# A nanobody against the bacterial toxin RelE

The surface that this nanobody covered on RelE, the toxin of a bacterial addiction module, was built from helices and neighbouring strands. It combined hydrophobic side chains with several acidic and a few basic ones.

Target sequence: MKRVWGIQESDFFEKKFSRFRKKNKGIDQLLLDNLDTYFNTLKSGSLPINIKAGFIHSEPNGIKAIDQKGRKGEGMGTPKEARLYIFPDTETFILHLITVGDKNSQTPDIKDCISFVTDLQKNKGV

Starting nanobody: QVQLQESGGGLVQAGGSLRLSCAASGTNFSLKALGWYRQAPGKERELVAGISIGGRTKYADSVKGRFTISRDNAKNTVYLQMNSLKPEDTAVYYCAVSVGGGWRSESDYDYWGQGTQVTVSS

Predicted starting complex, target first:
Amino acid sequence: MKRVWGIQESDFFEKKFSRFRKKNKGIDQLLLDNLDTYFNTLKSGSLPINIKAGFIHSEPNGIKAIDQKGRKGEGMGTPKEARLYIFPDTETFILHLITVGDKNSQTPDIKDCISFVTDLQKNKGV
Amino acid sequence: QVQLQESGGGLVQAGGSLRLSCAASGTNFSLKALGWYRQAPGKERELVAGISIGGRTKYADSVKGRFTISRDNAKNTVYLQMNSLKPEDTAVYYCAVSVGGGWRSESDYDYWGQGTQVTVSS
Repeated sequence: MKRVWGIQESDFFEKKFSRFRKKNKGIDQLLLDNLDTYFNTLKSGSLPINIKAGFIHSEPNGIKAIDQKGRKGEGMGTPKEARLYIFPDTETFILHLITVGDKNSQTPDIKDCISFVTDLQKNKGV
Repeated sequence: QVQLQESGGGLVQAGGSLRLSCAASGTNFSLKALGWYRQAPGKERELVAGISIGGRTKYADSVKGRFTISRDNAKNTVYLQMNSLKPEDTAVYYCAVSVGGGWRSESDYDYWGQGTQVTVSS
């Protein structure tokens, strides 16, 4: 039976991405292009654990981070190590866009992502 | 080069309906936010409806419950279904695309269509 993956951004993502975009024009599109590649691979039927690429980083609790590797402009100047954080929820078939940040914010970004995923699991009941 | 083409505008009697469409070339709508704005003569351009990457919607209070924004990414098209039209809805309607996915402010939108006239007679 074929399941259809959806996508949903968090309220936290909208605010953070708006700010990120103002300071990182160009890099924002590179992140979204790699995310599109990831999302299309999910929609083709690949399990999240089987999706591998240089732009994908695994984090705790099934969280993934997408960077800009493999795209034009990734090496222009000193890169900021931008990361777009996602959670592919295999129980609901929703790819959650959680937040975006850079190398300086990775530790608090990952903590925020863990909290987000934990809250999702609590809201499923029992 | 990104180009946006609106269609479906025209003259309609109050209480009637229109469906606006906006098709894109030079880009696709995957992972982008989309919006419809309108501008009546002598007024500032205002948000009518927006739809986020994930399908969340936002509407101006004046159209809420009457207008519906939707998207079909496979057809690279965004729609505005306008029901129960009023003379106050008379305006040029523009579609807009946010490449970076921000969608709550006019400044979030990078590309704009040429506009299509909607005229609602009483």

Residues are numbered sequentially along each chain, without an antibody numbering scheme. All structures and outcomes were computed, and none was confirmed by experiment.

In the starting model, CDR1 lay against the target's Leu35 and Asp36. CDR2 met the strand carrying Ile7 and Glu9, and CDR3 reached the helix carrying Glu14 and Arg21. Each candidate was made from, and compared with, the parent sequence, meaning the best design up to that point.

## CDR3 and CDR1 along the target's helices

The verdict on G100A was that it destabilized the predicted complex. The binder's Gly100, in CDR3, had only grazed the target's Phe17, Arg21 and Leu32. Alanine added a faint contact with Asp28, while the binder's Trp103 lost its hydrogen bond to Glu14. Even a methyl group may have disturbed the loop, and glycine stayed.

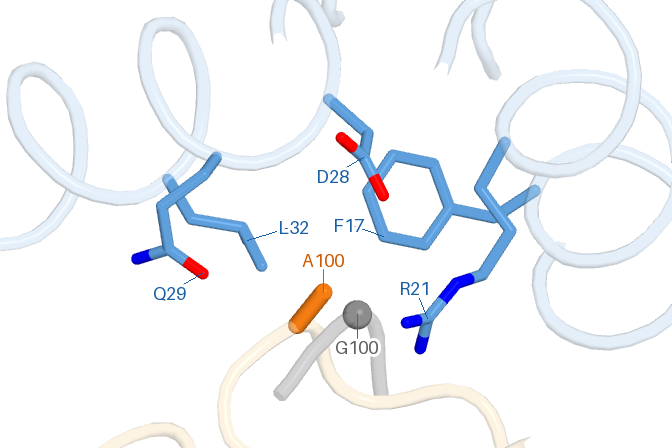
G100A near the target's Phe17, Arg21, Asp28 and Leu32, with the old side chain gray, the new one orange and target residues blue. Dashes in these pictures mark polar contacts in a single prediction; the description keeps to bonds found in a majority of the models.

With S30D+L31F in CDR1, predicted affinity improved over the parent sequence. Leu31 had rested against the target's Leu35 and Asp36, and phenylalanine also reached Ile7, Phe39, Leu95 and Leu97. Asp30 gave up serine's hydrogen bond to Asp36 and sat near that like charge, but touched Ile7 and Phe39 and formed a salt bridge with Lys43. Elsewhere, the binder's Arg56 lost its bridge to Glu14. Fuller hydrophobic packing and the new charge pair could each explain the gain, and both mutations were carried forward.

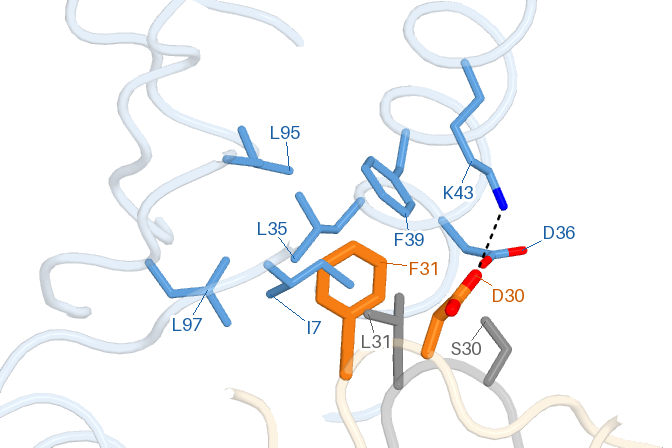
S30D+L31F with the target's Ile7, Leu35, Asp36, Phe39, Lys43, Leu95 and Leu97.

## CDR2 and CDR3 across the binding face

I53R+R56E in CDR2 strongly disfavored binding in the model, which could not place the nanobody reliably. Ile53 had nestled against the target's Ile7, Phe13 and Leu97, while Arg56 had formed salt bridges with Glu9 and Asp11. The pair put a charge into a hydrophobic patch and an acid beside other acids, and either could have been responsible.

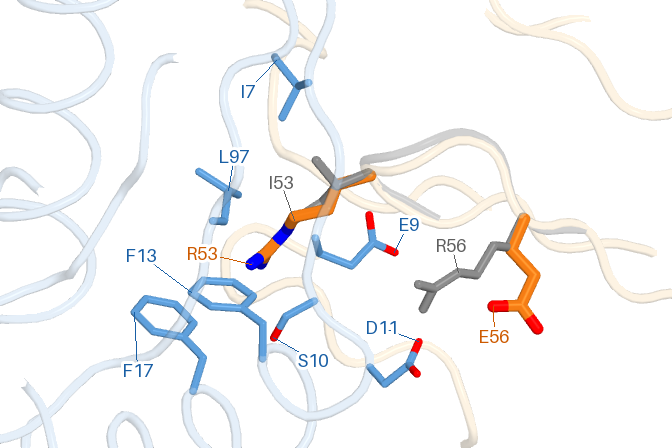
I53R+R56E laid onto the parent's pose, with the target's Ile7, Glu9, Asp11, Phe13 and Leu97.

V99R+G100Y in CDR3 was judged destabilizing for predicted binding. Both original residues had made only glancing contacts. Arg99 now hydrogen-bonded to the target's Gln29 and bridged to Asp33 and Asp36, while Tyr100 lay against Ile7, Leu32, Leu35 and Asp36. However, the pose shifted, and the binder's Asp30 lost Ile7, Phe39 and Lys43. The new contacts, including some gained elsewhere, apparently did not repay that displacement, so the parent sequence stood.

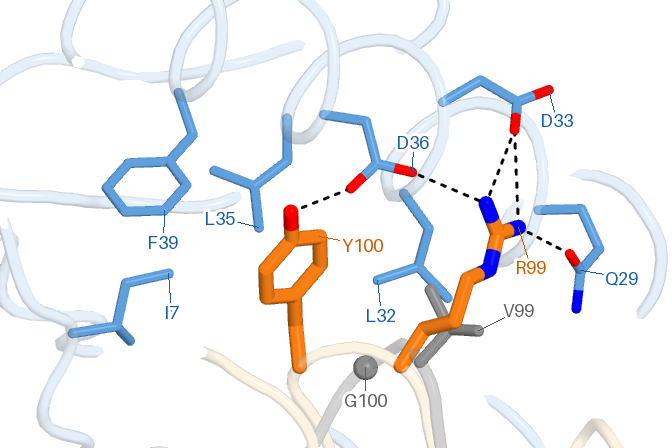
V99R+G100Y with the old binder laid onto the new pose, showing the target's Ile7, Gln29, Leu32, Asp33, Leu35 and Asp36.

Under S52Q, predicted affinity fell far below the parent's, and no dependable pose emerged. Ser52 in CDR2 had hydrogen-bonded to the target's Glu9. Glutamine can donate such a bond too, so the old contact did not explain the loss, although its flexible chain may have fitted the site poorly.

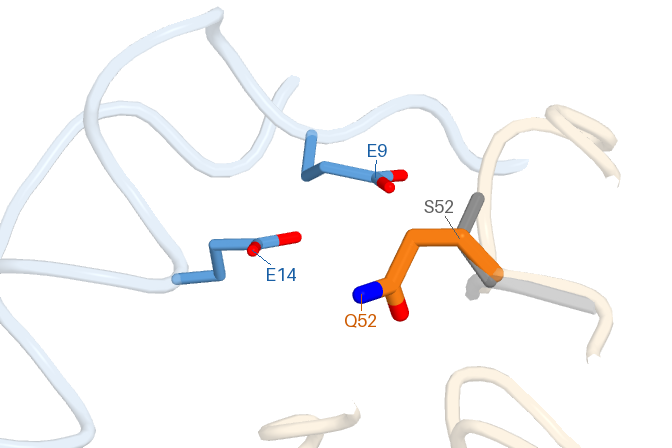
S52Q laid onto the parent's pose, beside the target's Glu9 and Glu14.

R104L in CDR3 sharply disfavored modelled binding and left the placement uncertain. Arg104 had leaned on the target's Glu14 and formed a salt bridge with it. Leucine offers a carboxylate neither charge nor hydrogen bonds, so this single mutation suggested that a polar partner mattered here.

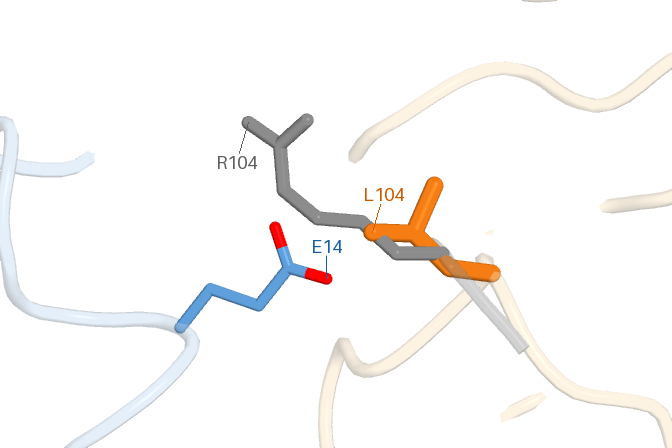
R104L beside the target's Glu14.

D30E+R56W came out as strongly destabilizing in the prediction, with no trustworthy pose. Glutamate kept the charge with which the binder's Asp30 had met Lys43, but lengthened its reach. Tryptophan removed the charge that Arg56 had offered to the target's Glu9 and Asp11. That seemed the harsher change, though the two were not separated.

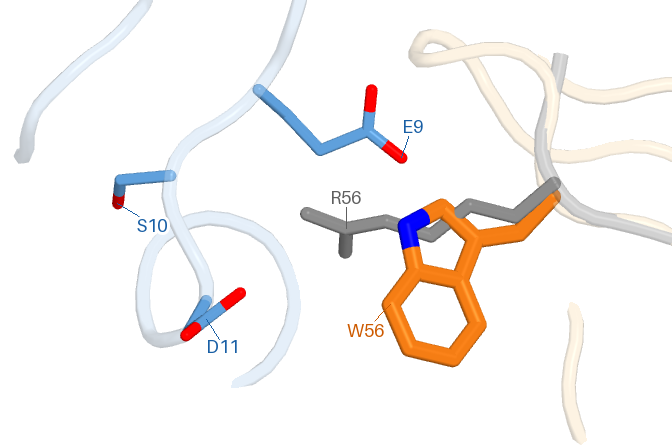
R56W, from D30E+R56W, laid onto the parent's pose near the target's Glu9, Ser10 and Asp11.

For I53L+R104F, computed affinity dropped steeply and the binding mode was unresolved. Leucine preserved the hydrophobic character of Ile53, against the target's Ile7, Phe13 and Leu97, but altered its branching. Phenylalanine at 104 could not pair with Glu14. Given R104L, that might have sufficed, leaving the effect of Leu53 unknown.

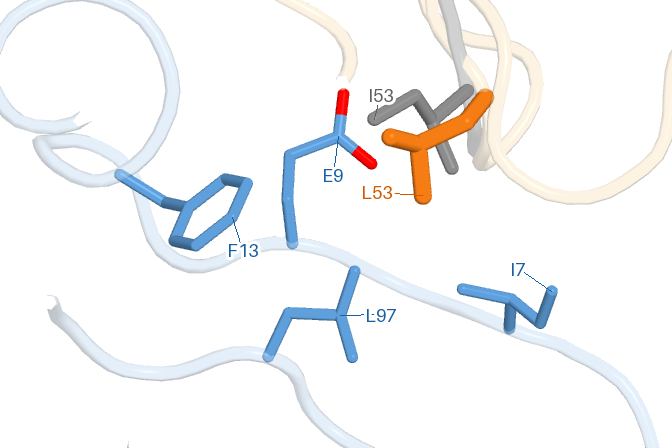
I53L, from I53L+R104F, with the target's Ile7, Glu9, Phe13 and Leu97.

R56H+W103N, spanning CDR2 and CDR3, weighed heavily against predicted binding, and the model settled on no convincing arrangement. Histidine is shorter than arginine and mostly uncharged, making it a doubtful substitute beside the target's Glu9 and Asp11. Asparagine removed the broad ring that Trp103 had laid against Glu14. Either loss could have contributed.

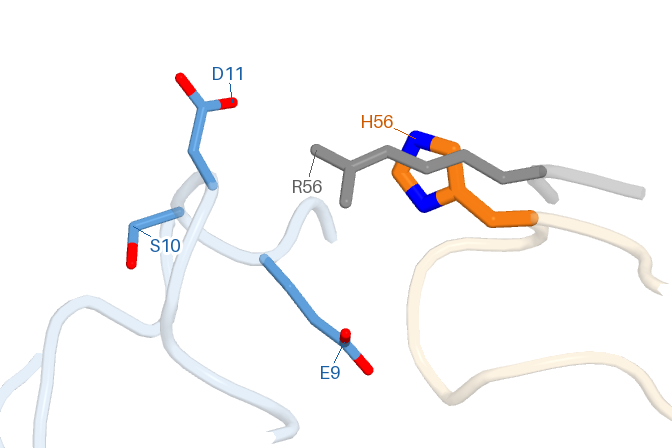
R56H, from R56H+W103N, near the target's Glu9, Ser10 and Asp11.

## The hydrophobic patch and its charged edges

The computed verdict on F31L+S52D was severe destabilization, without a reliable pose. Leucine withdrew the ring that had reached the target's Ile7, Phe39, Leu95 and Leu97. Aspartate put a negative charge where the binder's Ser52 had bonded to Glu9. Since the starting design had docked with Leu31, repulsion at position 52 was a plausible but unproven cause.

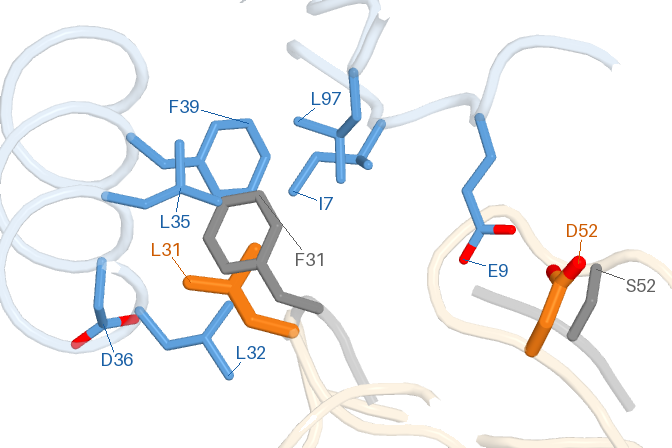
F31L+S52D with the target's Ile7, Glu9, Leu35, Asp36, Phe39 and Leu97.

F31P+G100K left expected affinity far beneath the parent's, and the docking was uncertain. Proline removed CDR1's aromatic contact with the hydrophobic patch and constrained the backbone. Lysine brought a long, positive chain to the spot where the binder's Gly100 had skimmed Phe17 and Arg21. Lost packing, crowding and repulsion were all possible.

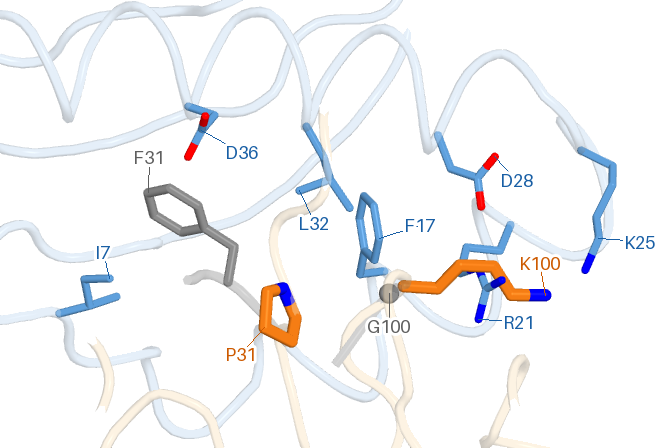
F31P+G100K laid onto the parent's pose, with the target's Ile7, Phe17, Arg21, Leu32 and Asp36.

R56S+G100D strongly disfavored binding in the prediction, which again yielded no credible pose. Serine could not reproduce the salt bridges from the binder's Arg56 to Glu9 and Asp11. Aspartate at 100 might have paired with the target's Arg21, but it also brought charge near Phe17 and Leu32. Their separate costs remained unknown.

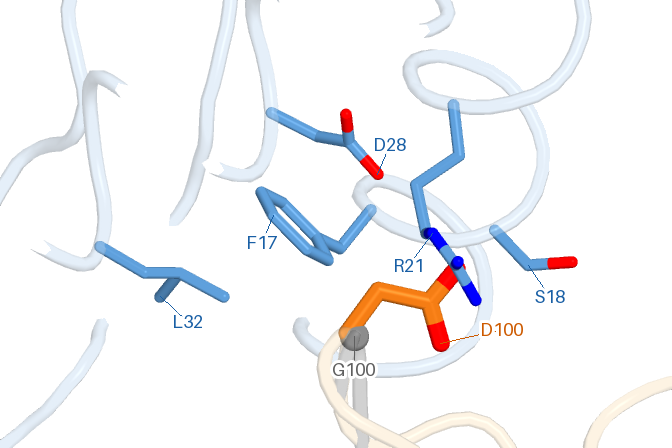
G100D, from R56S+G100D, laid onto the parent's pose near the target's Phe17, Arg21, Asp28 and Leu32.

## The target's Glu14 and the inner loop positions

W103Y+R104N in CDR3 proved destabilizing for modelled binding. Tyr103 lay against the target's Glu14 as tryptophan had, and Asn104 replaced arginine's salt bridge with a hydrogen bond. The loss was milder than with leucine or phenylalanine at 104, consistent with a neutral polar group partly standing in for the charge. Neither mutation was kept.

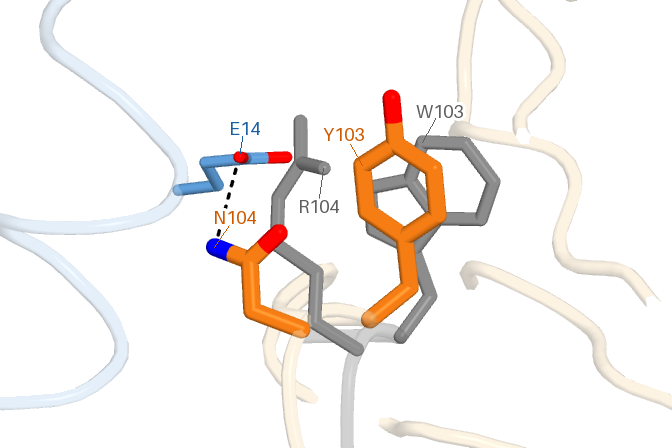
W103Y+R104N beside the target's Glu14.

With K32R+S52H, predicted affinity rose above the parent's. Lys32 in CDR1 had made no lasting contact, whereas arginine formed a salt bridge with the target's Asp33. His52 in CDR2 kept the hydrogen bond to Glu9 and also pressed against Glu9, Phe13 and Glu14. A flat ring may have fitted where glutamine had not, so size alone was an unlikely explanation for S52Q.

Nearby, the binder's Arg56 shifted its packing from Glu9 to Glu14 and bonded to the backbone of Asp11. Ile53 gained the target's Leu32, while it and Asp30 lost Ile7. Both mutations entered the parent sequence, with the credit undivided.

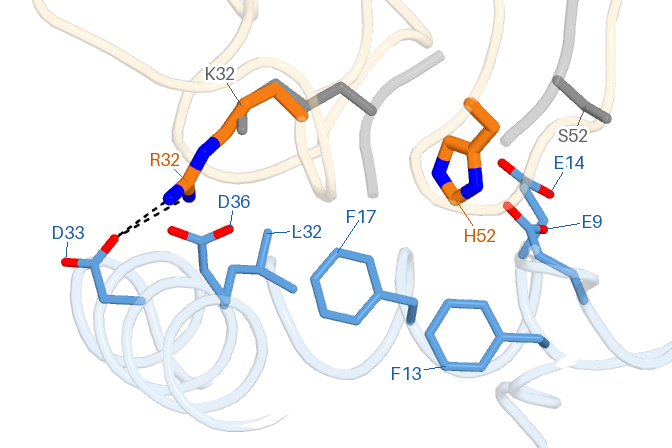
K32R+S52H with the target's Glu9, Phe13, Glu14, Asp33 and Asp36.

L34F in CDR1 favored binding in the model and was carried forward. Neither leucine nor phenylalanine made a steady contact with the target, so contacts did not explain the gain. The larger ring may have supported the loops from within the nanobody.

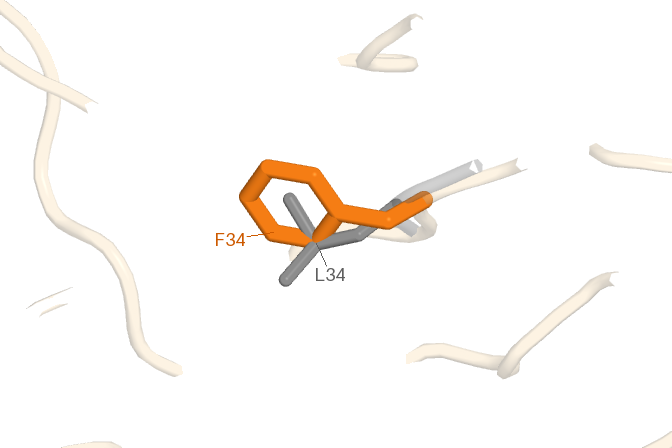
L34F, with no target residue close enough to be drawn.

## The loops facing Glu9, Glu14 and Arg21

W103Y+D108W in CDR3 was strongly destabilizing in the prediction, and its pose was unreliable. In this parent, Trp103 both lay against and hydrogen-bonded to the target's Glu14, and Asp108 formed a salt bridge with Arg21. Tyr103 had allowed docking in an earlier background, which cast suspicion on the bulky, uncharged Trp108 without isolating it.

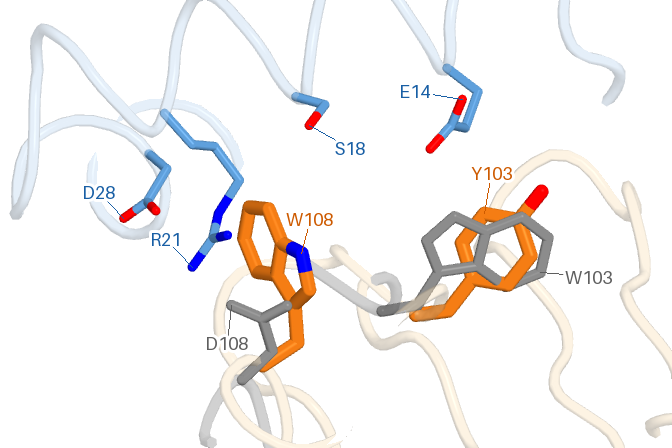
W103Y+D108W laid onto the parent's pose, with the target's Glu14, Ser18, Arg21 and Asp28.

For G54K+W103K, expected affinity was greatly diminished and no secure pose appeared. Gly54 in CDR2 had bonded through its backbone to the target's Glu9, a close approach that a long side chain might obstruct. Lys103 gave up the ring against Glu14. Added positive charge near these acids was apparently not enough to compensate.

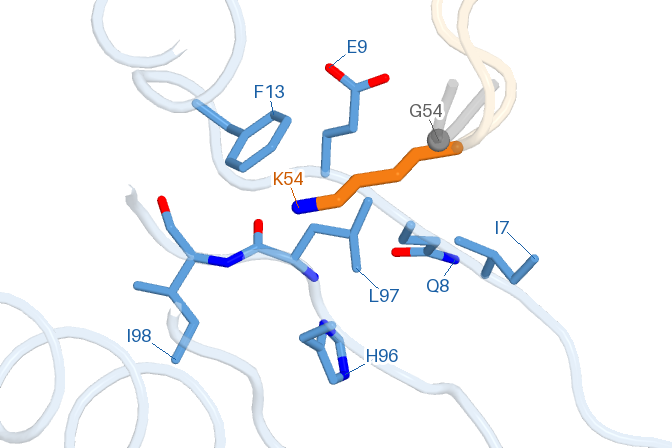
G54K, from G54K+W103K, laid onto the parent's pose near the target's Ile7, Gln8, Glu9, Phe13 and Leu97.

## The interface as a whole

The best design carried S30D+L31F+K32R+L34F+S52H. Its predicted binding was far better than the starting design's, and its interface was modelled with confidence.

Final nanobody: QVQLQESGGGLVQAGGSLRLSCAASGTNFDFRAFGWYRQAPGKERELVAGIHIGGRTKYADSVKGRFTISRDNAKNTVYLQMNSLKPEDTAVYYCAVSVGGGWRSESDYDYWGQGTQVTVSS

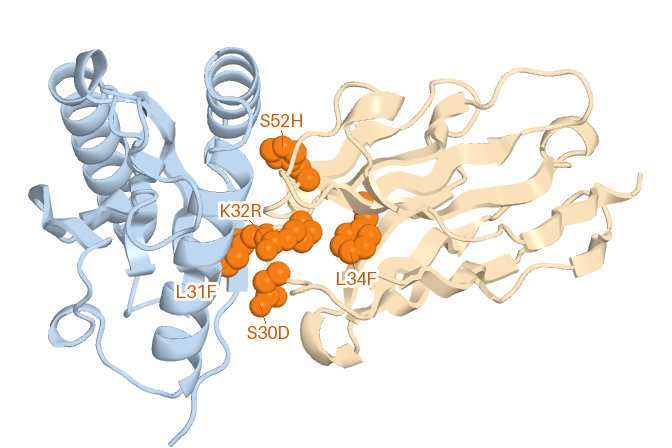
The final complex, with the target pale blue, the binder pale orange and side chains that differ from the start as orange spheres.

The predictions favored a hydrophobic centre: an aromatic ring at binder position 31 against the target's Ile7, Leu35, Phe39, Leu95 and Leu97, with Ile53 against Phe13, Phe17 and Leu97. Behind the contact surface, they preferred phenylalanine to leucine at binder position 34.

Around that centre, they favored complementary charges. The binder's Asp30 paired with Lys43, Arg32 with Asp33 and Asp36, Arg104 with Glu14, and Asp108 with Arg21. The target's acidic stretch from Glu9 to Glu14 was also served by the hydrogen-bonding rings of His52 and Trp103, and by Arg56, although Arg56 was only ever replaced alongside another mutation.

The clearest things to avoid, as predicted from single mutations, were leucine at binder position 104, glutamine at 52 and even alanine in place of Gly100. Paired mutations argued more tentatively against acids facing Glu9 or Asp11, charge at position 53, bulk at 54 or 108, and extra CDR3 contacts that displaced CDR1.